# Tuning a minibinder against the RNase P protein

The starting design is a helical minibinder of 92 residues, set against the protein component of ribonuclease P from Bacillota. Its N-terminal loop runs along the target strand carrying A24, and its first helix lies across target Y17, Y31 and V83. Acidic binder side chains around this patch meet target R14, H18, K49 and R85. Nothing here was tested at the bench: the structures and all effects on binding are computed predictions.

Target sequence: MKKTYVIKQNHEFRRLYHRGKSVANRYLVLYCLKNRLGHNRLGLTVSAKYGCAVERNRAKRLFREAYRLHEAEFKPGFDFVLVARARMQGASCADVEKALLKAARDLHVVQDVKEGMNG

Starting binder: GESRVLSPAENRLMTVFLIAEIAEDGRDPDARRELAERRRRAGGLTPEKQRLIDRAIAKMEAVLMDDPEEIERARRALEAVTDEELEEALAE

The predicted pose of the binder on its target:
């Protein structure tokens, strides 16, 4: 079973924001940065302006579920941060899952062999 | 697919949006310090800077999506970005 640990410290989030690569879409921003830890780490950012505590907790739950369902598909050795965007309110679980995977593929952090990836 | 890969310069603008939101949440003293330093470096608003911000916002609307409250927060956050950084994002 693959293990992903949680990013907890503020300076680790800021490192991702400043040094990471990112992809944005309607629902989220995905940051990634290679690490040297032999495993992945995941941080979740939902600002106070996103909504009330119930809404922010739902956003975090949607992110955790989407990531958990596809955890084995992500390349190892990366730190990730997911940032919720306003339009994610009202999104379905399937919407968030698709948005995450599309962003991850665009950042080339998914383990797959899709033939059309080179230009 | 509606995801868009941000250029490095556009990513820097997105990062300033995020730092400003985190600073205003009040849970990260270092984010507050960074925002204050960025504001000092950016200086005051000039008519030229206001035009650069408007163009950057328009570019991001075309790429990402328009949510009026998010756009207004982004506009205010871009006051903490230097003219040079705005020009770099517009050039890409």
């Amino acid at each position: 079973m693959k293990k992903t640990y949680v990013i907890k410290q503020n300076h680790e989030f800021r490192r991702l924001y400043h040094r990471g690569k990112s992809v944005a879409n309607r629902y989220l921003v995905l940051y990634c940065l290679k690490n040297r830890l032999g495993h992945n780490r995941l941080g979740l950012t939902v600002s106070a302006k996103y909504g009330c505590a119930v809404e922010r907790n739902r956003a975090k739950r949607l992110f955790r579920e989407a990531y958990r369902l596809h955890e084995a598909e992500f390349k190892p050795g990366f730190d990730f941060v997911l940032v919720a965007r306003a339009r994610m309110q009202g999104a379905s679980c399937a919407d968030v899952e698709k948005a995450l995977l599309k962003a991850a593929r665009d950042l080339h952090v998914v383990q797959d062999v899709k033939e059309g990836m080179n230009g | 697919g509606e995801s868009r890969v941000l250029s490095p310069a556009e990513n820097r603008l997105m990062t300033v949006f995020l730092i400003a939101e985190i600073a205003e949440d009040g849970r990260d003293p270092d984010a507050r310090r960074e925002l204050a330093e960025r504001r000092r470096r950016a200086g005051g608003l000039t008519p030229e800077k206001q035009r650069l911000i408007d163009r950057a916002i328009a570019k991001m609307e075309a790429v990402l999506m328009d949510d009026p409250e998010e756009i207004e927060r982004a506009r205010r956050a871009l006051e903490a970005v230097t003219d040079e950084e705005l020009e770099e994002a517009l050039a890409e």

Each trial makes one mutation in the best design so far and is compared with that design.

## Helix 1 and the target's sheet

Trial 1 is L18M, in binder helix 1, where the leucine packs against target Y17, Y31 and V83. The change is predicted to help binding. Methionine keeps all three partners, while binder I19 gains contact with target H18 and binder L6 loses target A24. A flexible, unbranched side chain may settle more easily into this hydrophobic patch. L18M is carried forward.

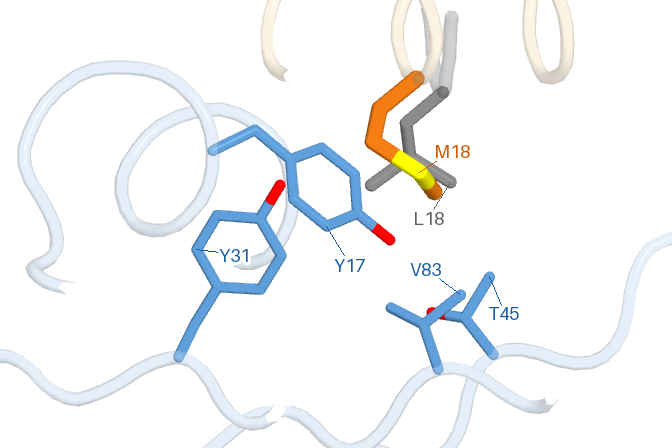
L18M beside target Y17, Y31, T45 and V83, with the old side chain in gray, the new one in orange and the target's residues in blue. Throughout, dashed lines are the polar contacts of just the one model drawn; the discussion ignores those that don't recur across predictions.

Trial 2 is M14F, one turn earlier, where the methionine only grazes target Y31. Against the best design so far, M14F is predicted to give a poorer binder. The ring packs on target V29, which ought to suit a hydrophobic side chain, so the contacts don't explain the loss. Methionine stays.

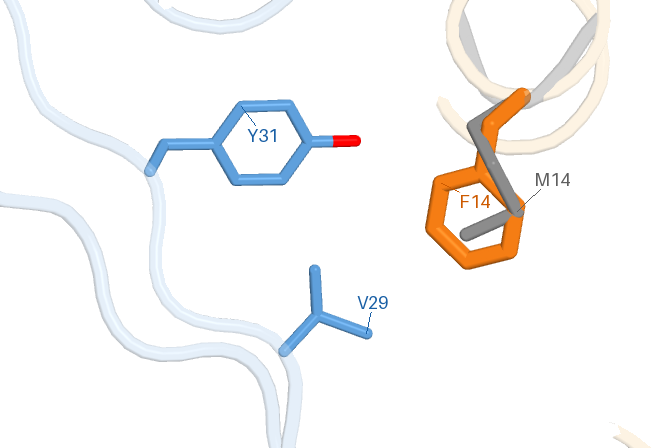
M14F with target V29 and Y31.

## Helix 5, away from the target

Trial 3 is A89F, near the binder's C-terminus, where the alanine has no lasting contact with the target. All told, this variant is expected to bind more strongly. Phenylalanine makes no steady contact either. Elsewhere, binder L6 now packs on target S22 and binder E21 on target S47, while binder R76 comes near the like-charged target K49. Any benefit is presumably indirect, perhaps through the packing of the binder's own helices. A89F is kept alongside L18M.

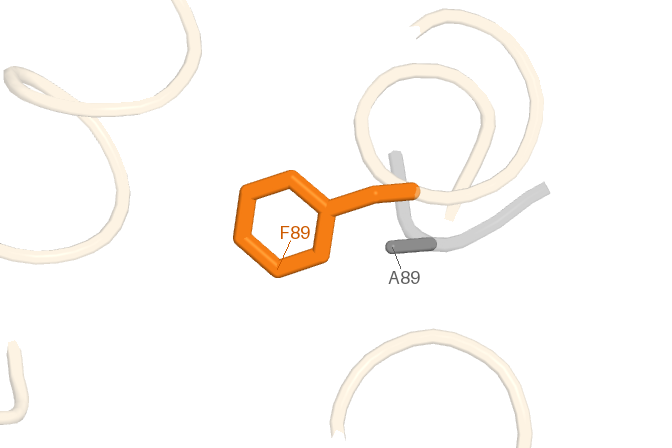
A89F, with no target residue close enough to be drawn.

## The polar rim

Trial 4 is E34R, in binder helix 2, where the glutamate hydrogen-bonds to target H18. Predicted binding after E34R is far worse than that of the best design so far. The hydrogen bond is gone, and the arginine sits close to target R14. Losing an acceptor and bringing two positive charges together probably both count against it, and the mutation is dropped.

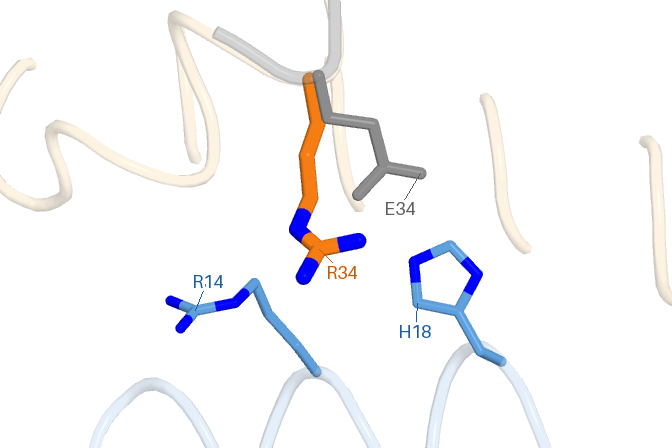
E34R with target R14 and H18.

Trial 5 is E21K, in binder helix 1, where the glutamate packs on target S47 and hydrogen-bonds to it. Following E21K, the target is expected to be bound about as well as before. Lysine keeps the packing, and binder D25 takes over hydrogen bonding to the serine. Binder I22 shifts from target Y17 to N10 and R14, and binder E24 loses its salt bridge to target K49. These gains and losses may roughly cancel. Glutamate stays.

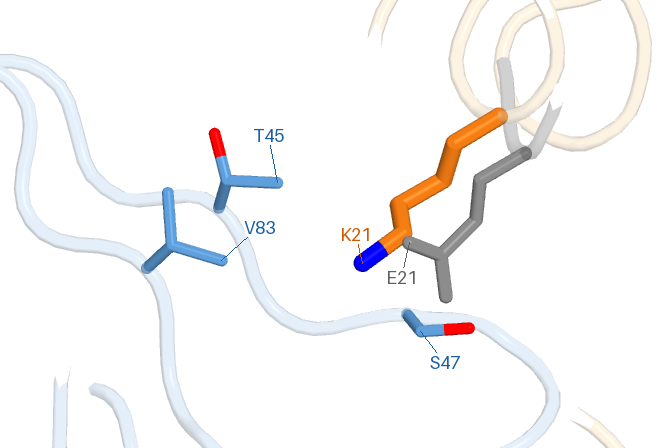
E21K with target T45, S47 and V83.

Trial 6 is E70P, in binder helix 4, where the glutamate forms a salt bridge with target R85. The change is predicted to hurt binding badly. Proline has no steady contact with the target. It removes the charge and, lacking a backbone NH, may also disturb the helix; this trial can't separate the two effects. It is not kept.

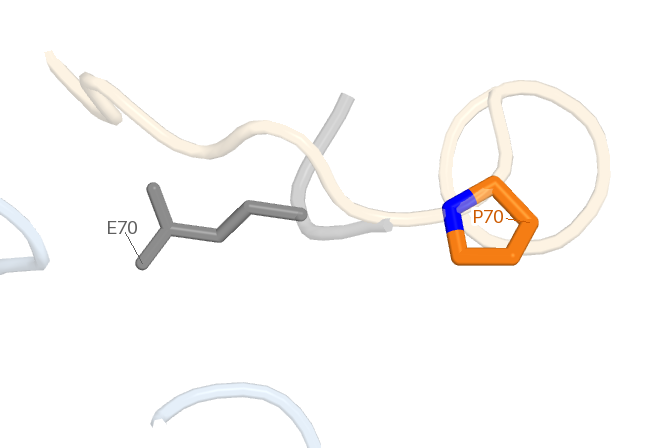
E70P, with the old binder laid onto the new pose and no target residue near enough to be drawn.

## Helix 1 beside target V29 and Y31

Trial 7 is M14F again, now in a design carrying A89F as well as L18M. The methionine still only brushes target Y31. This time M14F is predicted to give a better binder than the best design so far. The ring touches target V29 and Y31 only lightly, and binder L6 regains its packing on target A24.

The only sequence difference from trial 2 is A89F, so the value of this phenylalanine may depend on the rest of the binder, though variation between predictions could also contribute. Its own contacts explain little. M14F is carried forward.

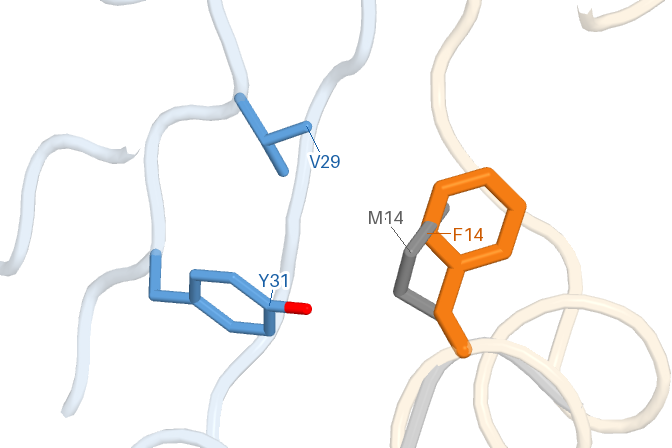
M14F in the A89F background, with target V29 and Y31.

## The loop after helix 3 and the face of helix 2

Trial 8 is D67M, in the binder loop between helices 3 and 4, where the aspartate packs on target A86. All told, the variant binds no differently in the model. Methionine reaches both target A86 and R87, and binder E69 and E70 also pack on A86. The extra contact brings no clear return, perhaps because this edge is fairly exposed. Aspartate stays.

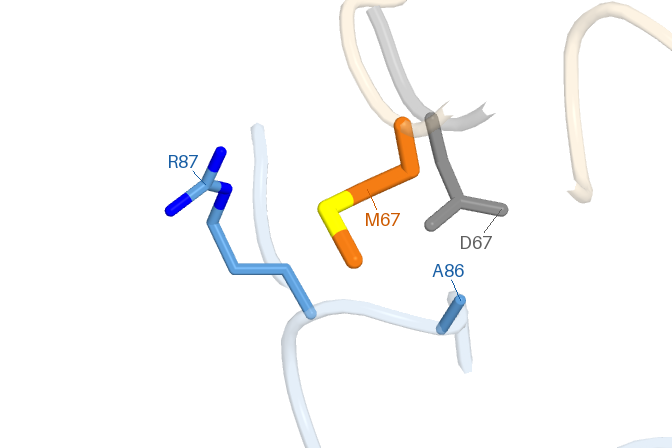
D67M with target A86 and R87.

Trial 9 is E34N, replacing the helix 2 glutamate that by now both packs on target H18 and hydrogen-bonds to it. Computed binding after E34N is far worse than that of the best design so far. The model can't place this variant with confidence, so there are no new contacts to interpret. Asparagine can hydrogen-bond, but it is shorter and uncharged, which suggests that reach, charge or both matter here. It is discarded.

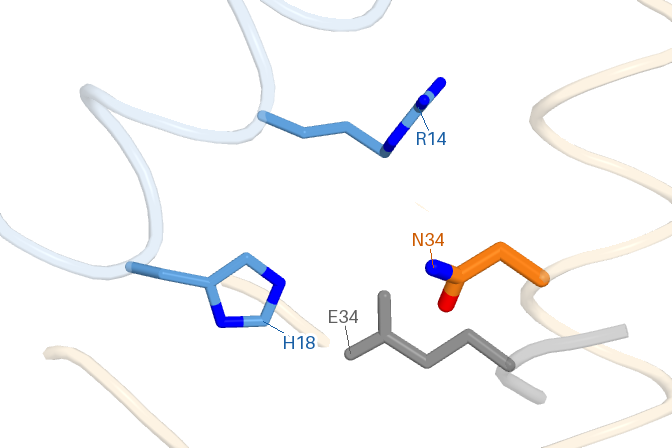
E34N with target R14 and H18.

Trial 10 is R38H, one turn further along binder helix 2, where the arginine just skims target H18. Following R38H, the target is predicted to be bound far more weakly. Histidine makes no steady contact, binder I19 loses target H18, and the backbone of binder R27 loses its hydrogen bond to target N10. The arginine's own contact seems too slight to account for this; it may instead help hold neighboring binder residues in place. Arginine stays.

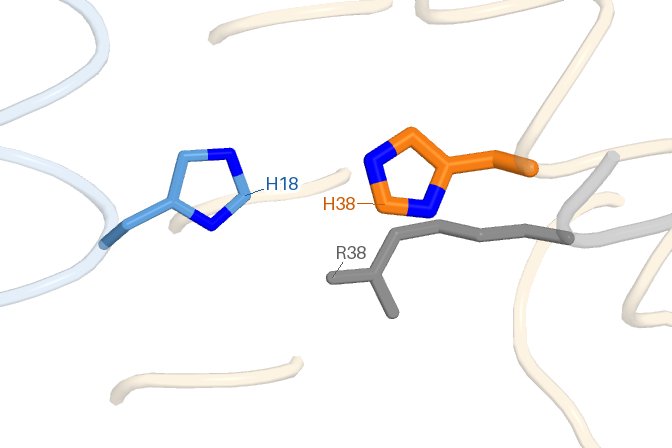
R38H with target H18.

Trial 11 is D66G, in the binder loop after helix 3, where the aspartate forms a salt bridge with target R87. The change is predicted to be neutral for binding. Glycine hardly reaches R87, but the neighboring contacts shift: binder V63 replaces L64 in a backbone hydrogen bond to target R85, and binder M65 packs on target A24. Glycine's flexibility may let the loop make up for the lost ion pair. With no gain, aspartate stays.

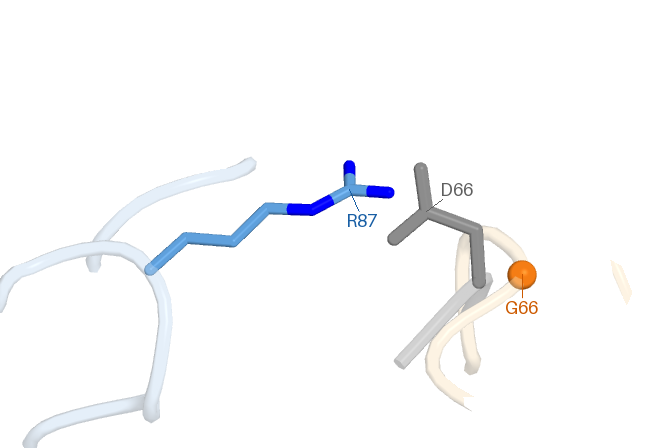
D66G with target R87.

Trial 12 is D66L, replacing the same aspartate and its salt bridge to target R87. Against the best design so far, D66L is expected to give a poorer binder. Leucine makes only a glancing contact with target R85, and binder L6 loses target A24. Since glycine was tolerated, the missing charge is unlikely to be the whole story. Leucine probably gives the loop less freedom to adjust, and it puts a greasy group among arginines. It is dropped.

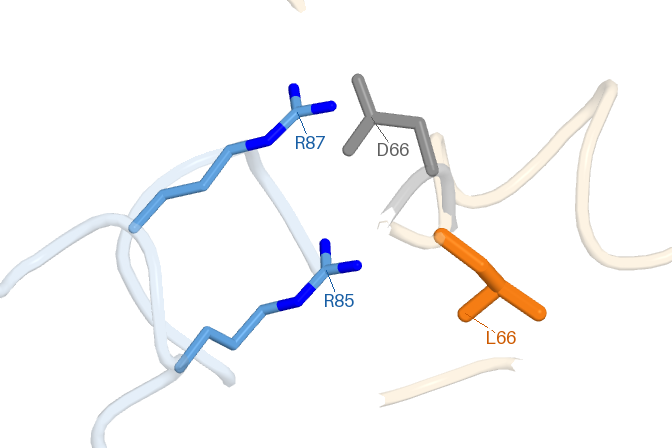
D66L with target R85 and R87.

Trial 13 is E34W, again at the binder glutamate that packs on and hydrogen-bonds to target H18. All told, the variant is predicted to bind much more weakly. Tryptophan packs on H18 without the hydrogen bond, and binder R27 loses its backbone bond to target N10. Packing alone appears insufficient. Arginine, asparagine and tryptophan all remove a carboxylate near target R14 and H18, the simplest explanation for their shared result. Glutamate stays.

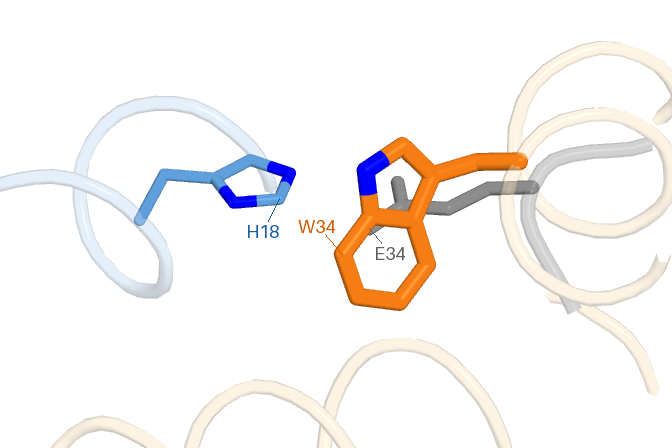
E34W with target H18.

## Along helix 1 and into the next loop

Trial 14 is E24D, late in binder helix 1, where the glutamate forms a salt bridge with target K49. Modelled binding after E24D is on par with that of the best design so far. Aspartate keeps the salt bridge, probably because the flexible lysine can meet an acid of either length. The mutation is not adopted.

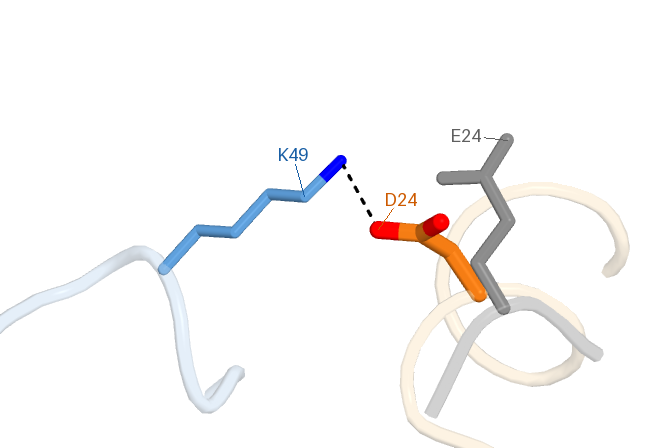
E24D with target K49.

Trial 15 is F14W, where the binder's phenylalanine rests lightly against target V29 and Y31. Following F14W, the target is expected to be bound less well. Tryptophan packs on target V29 and R85, but binder T15 loses its packing on target Y17, and binder L6 loses target A24. The larger ring may gain its own contacts by nudging its neighbors out of theirs. Phenylalanine stays.

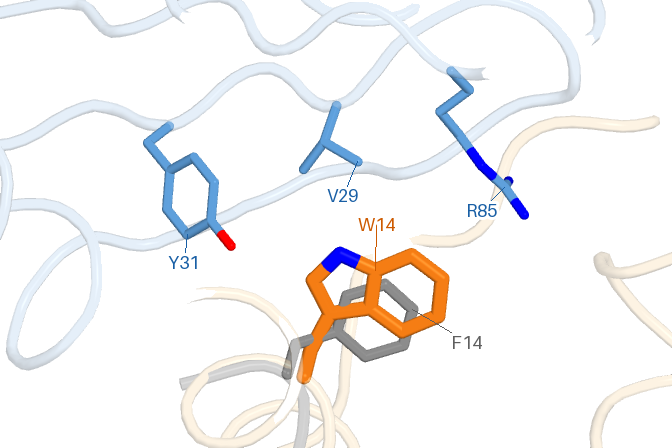
F14W with target V29, Y31 and R85.

Trial 16 is D28Y, in the binder loop between helices 1 and 2, where the aspartate packs on target N10 and R14 and forms a salt bridge with R14. The change is predicted to hurt binding severely. No reliable pose emerges, so the reason is uncertain. Tyrosine can't form the salt bridge and may be too bulky for the space. Aspartate stays.

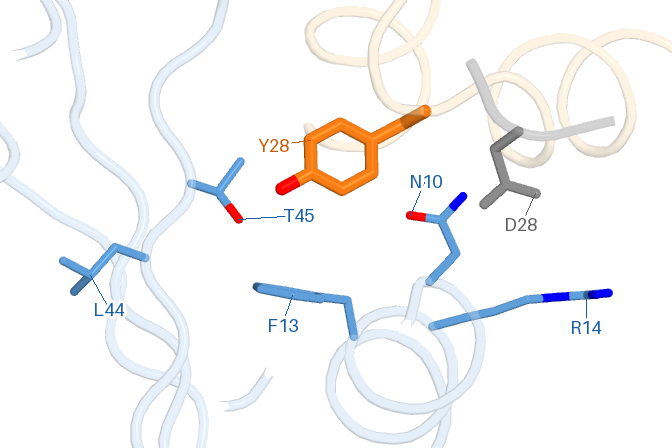
D28Y with target N10, F13, R14, L44 and T45.

## The whole interface

The best design overall is the one from trial 7, carrying M14F/L18M/A89F. It is predicted to bind far better than the starting design, and its interface is modelled with confidence.

Final binder: GESRVLSPAENRLFTVFMIAEIAEDGRDPDARRELAERRRRAGGLTPEKQRLIDRAIAKMEAVLMDDPEEIERARRALEAVTDEELEEFLAE

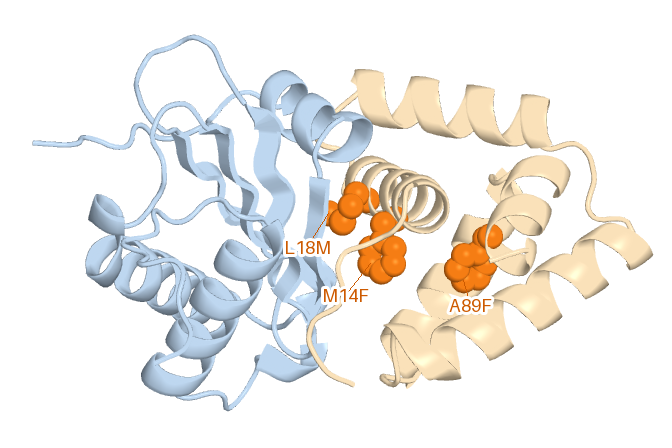
The final complex, with the target in pale blue, the binder in pale orange and the side chains that differ from the start as orange spheres.

The predictions favor a hydrophobic center with an acidic rim. At the center, binder T15, M18, I19 and I22 cover target Y17 and its neighbors, with methionine preferred to leucine at position 18. Binder R4 and L6 pair through their backbones with target A24 and S22, though neither was varied. Phenylalanine is favored at binder position 89, off the interface, and at position 14 only in the design that already had F89. Tryptophan at 14 is disfavored.

On the rim, the predictions most strongly favor keeping binder D28 against target R14, E34 against target H18 and E70 against target R85, along with binder R38 despite its slight contact. The evidence for D28, R38 and E70 rests on one replacement each. There is more latitude elsewhere on the binder: position 21 tolerates lysine, 24 either acid, 66 glycine and 67 methionine. The things to avoid are losing the acids around target R14 and H18, adding positive charge beside them, proline at binder position 70 and leucine at 66.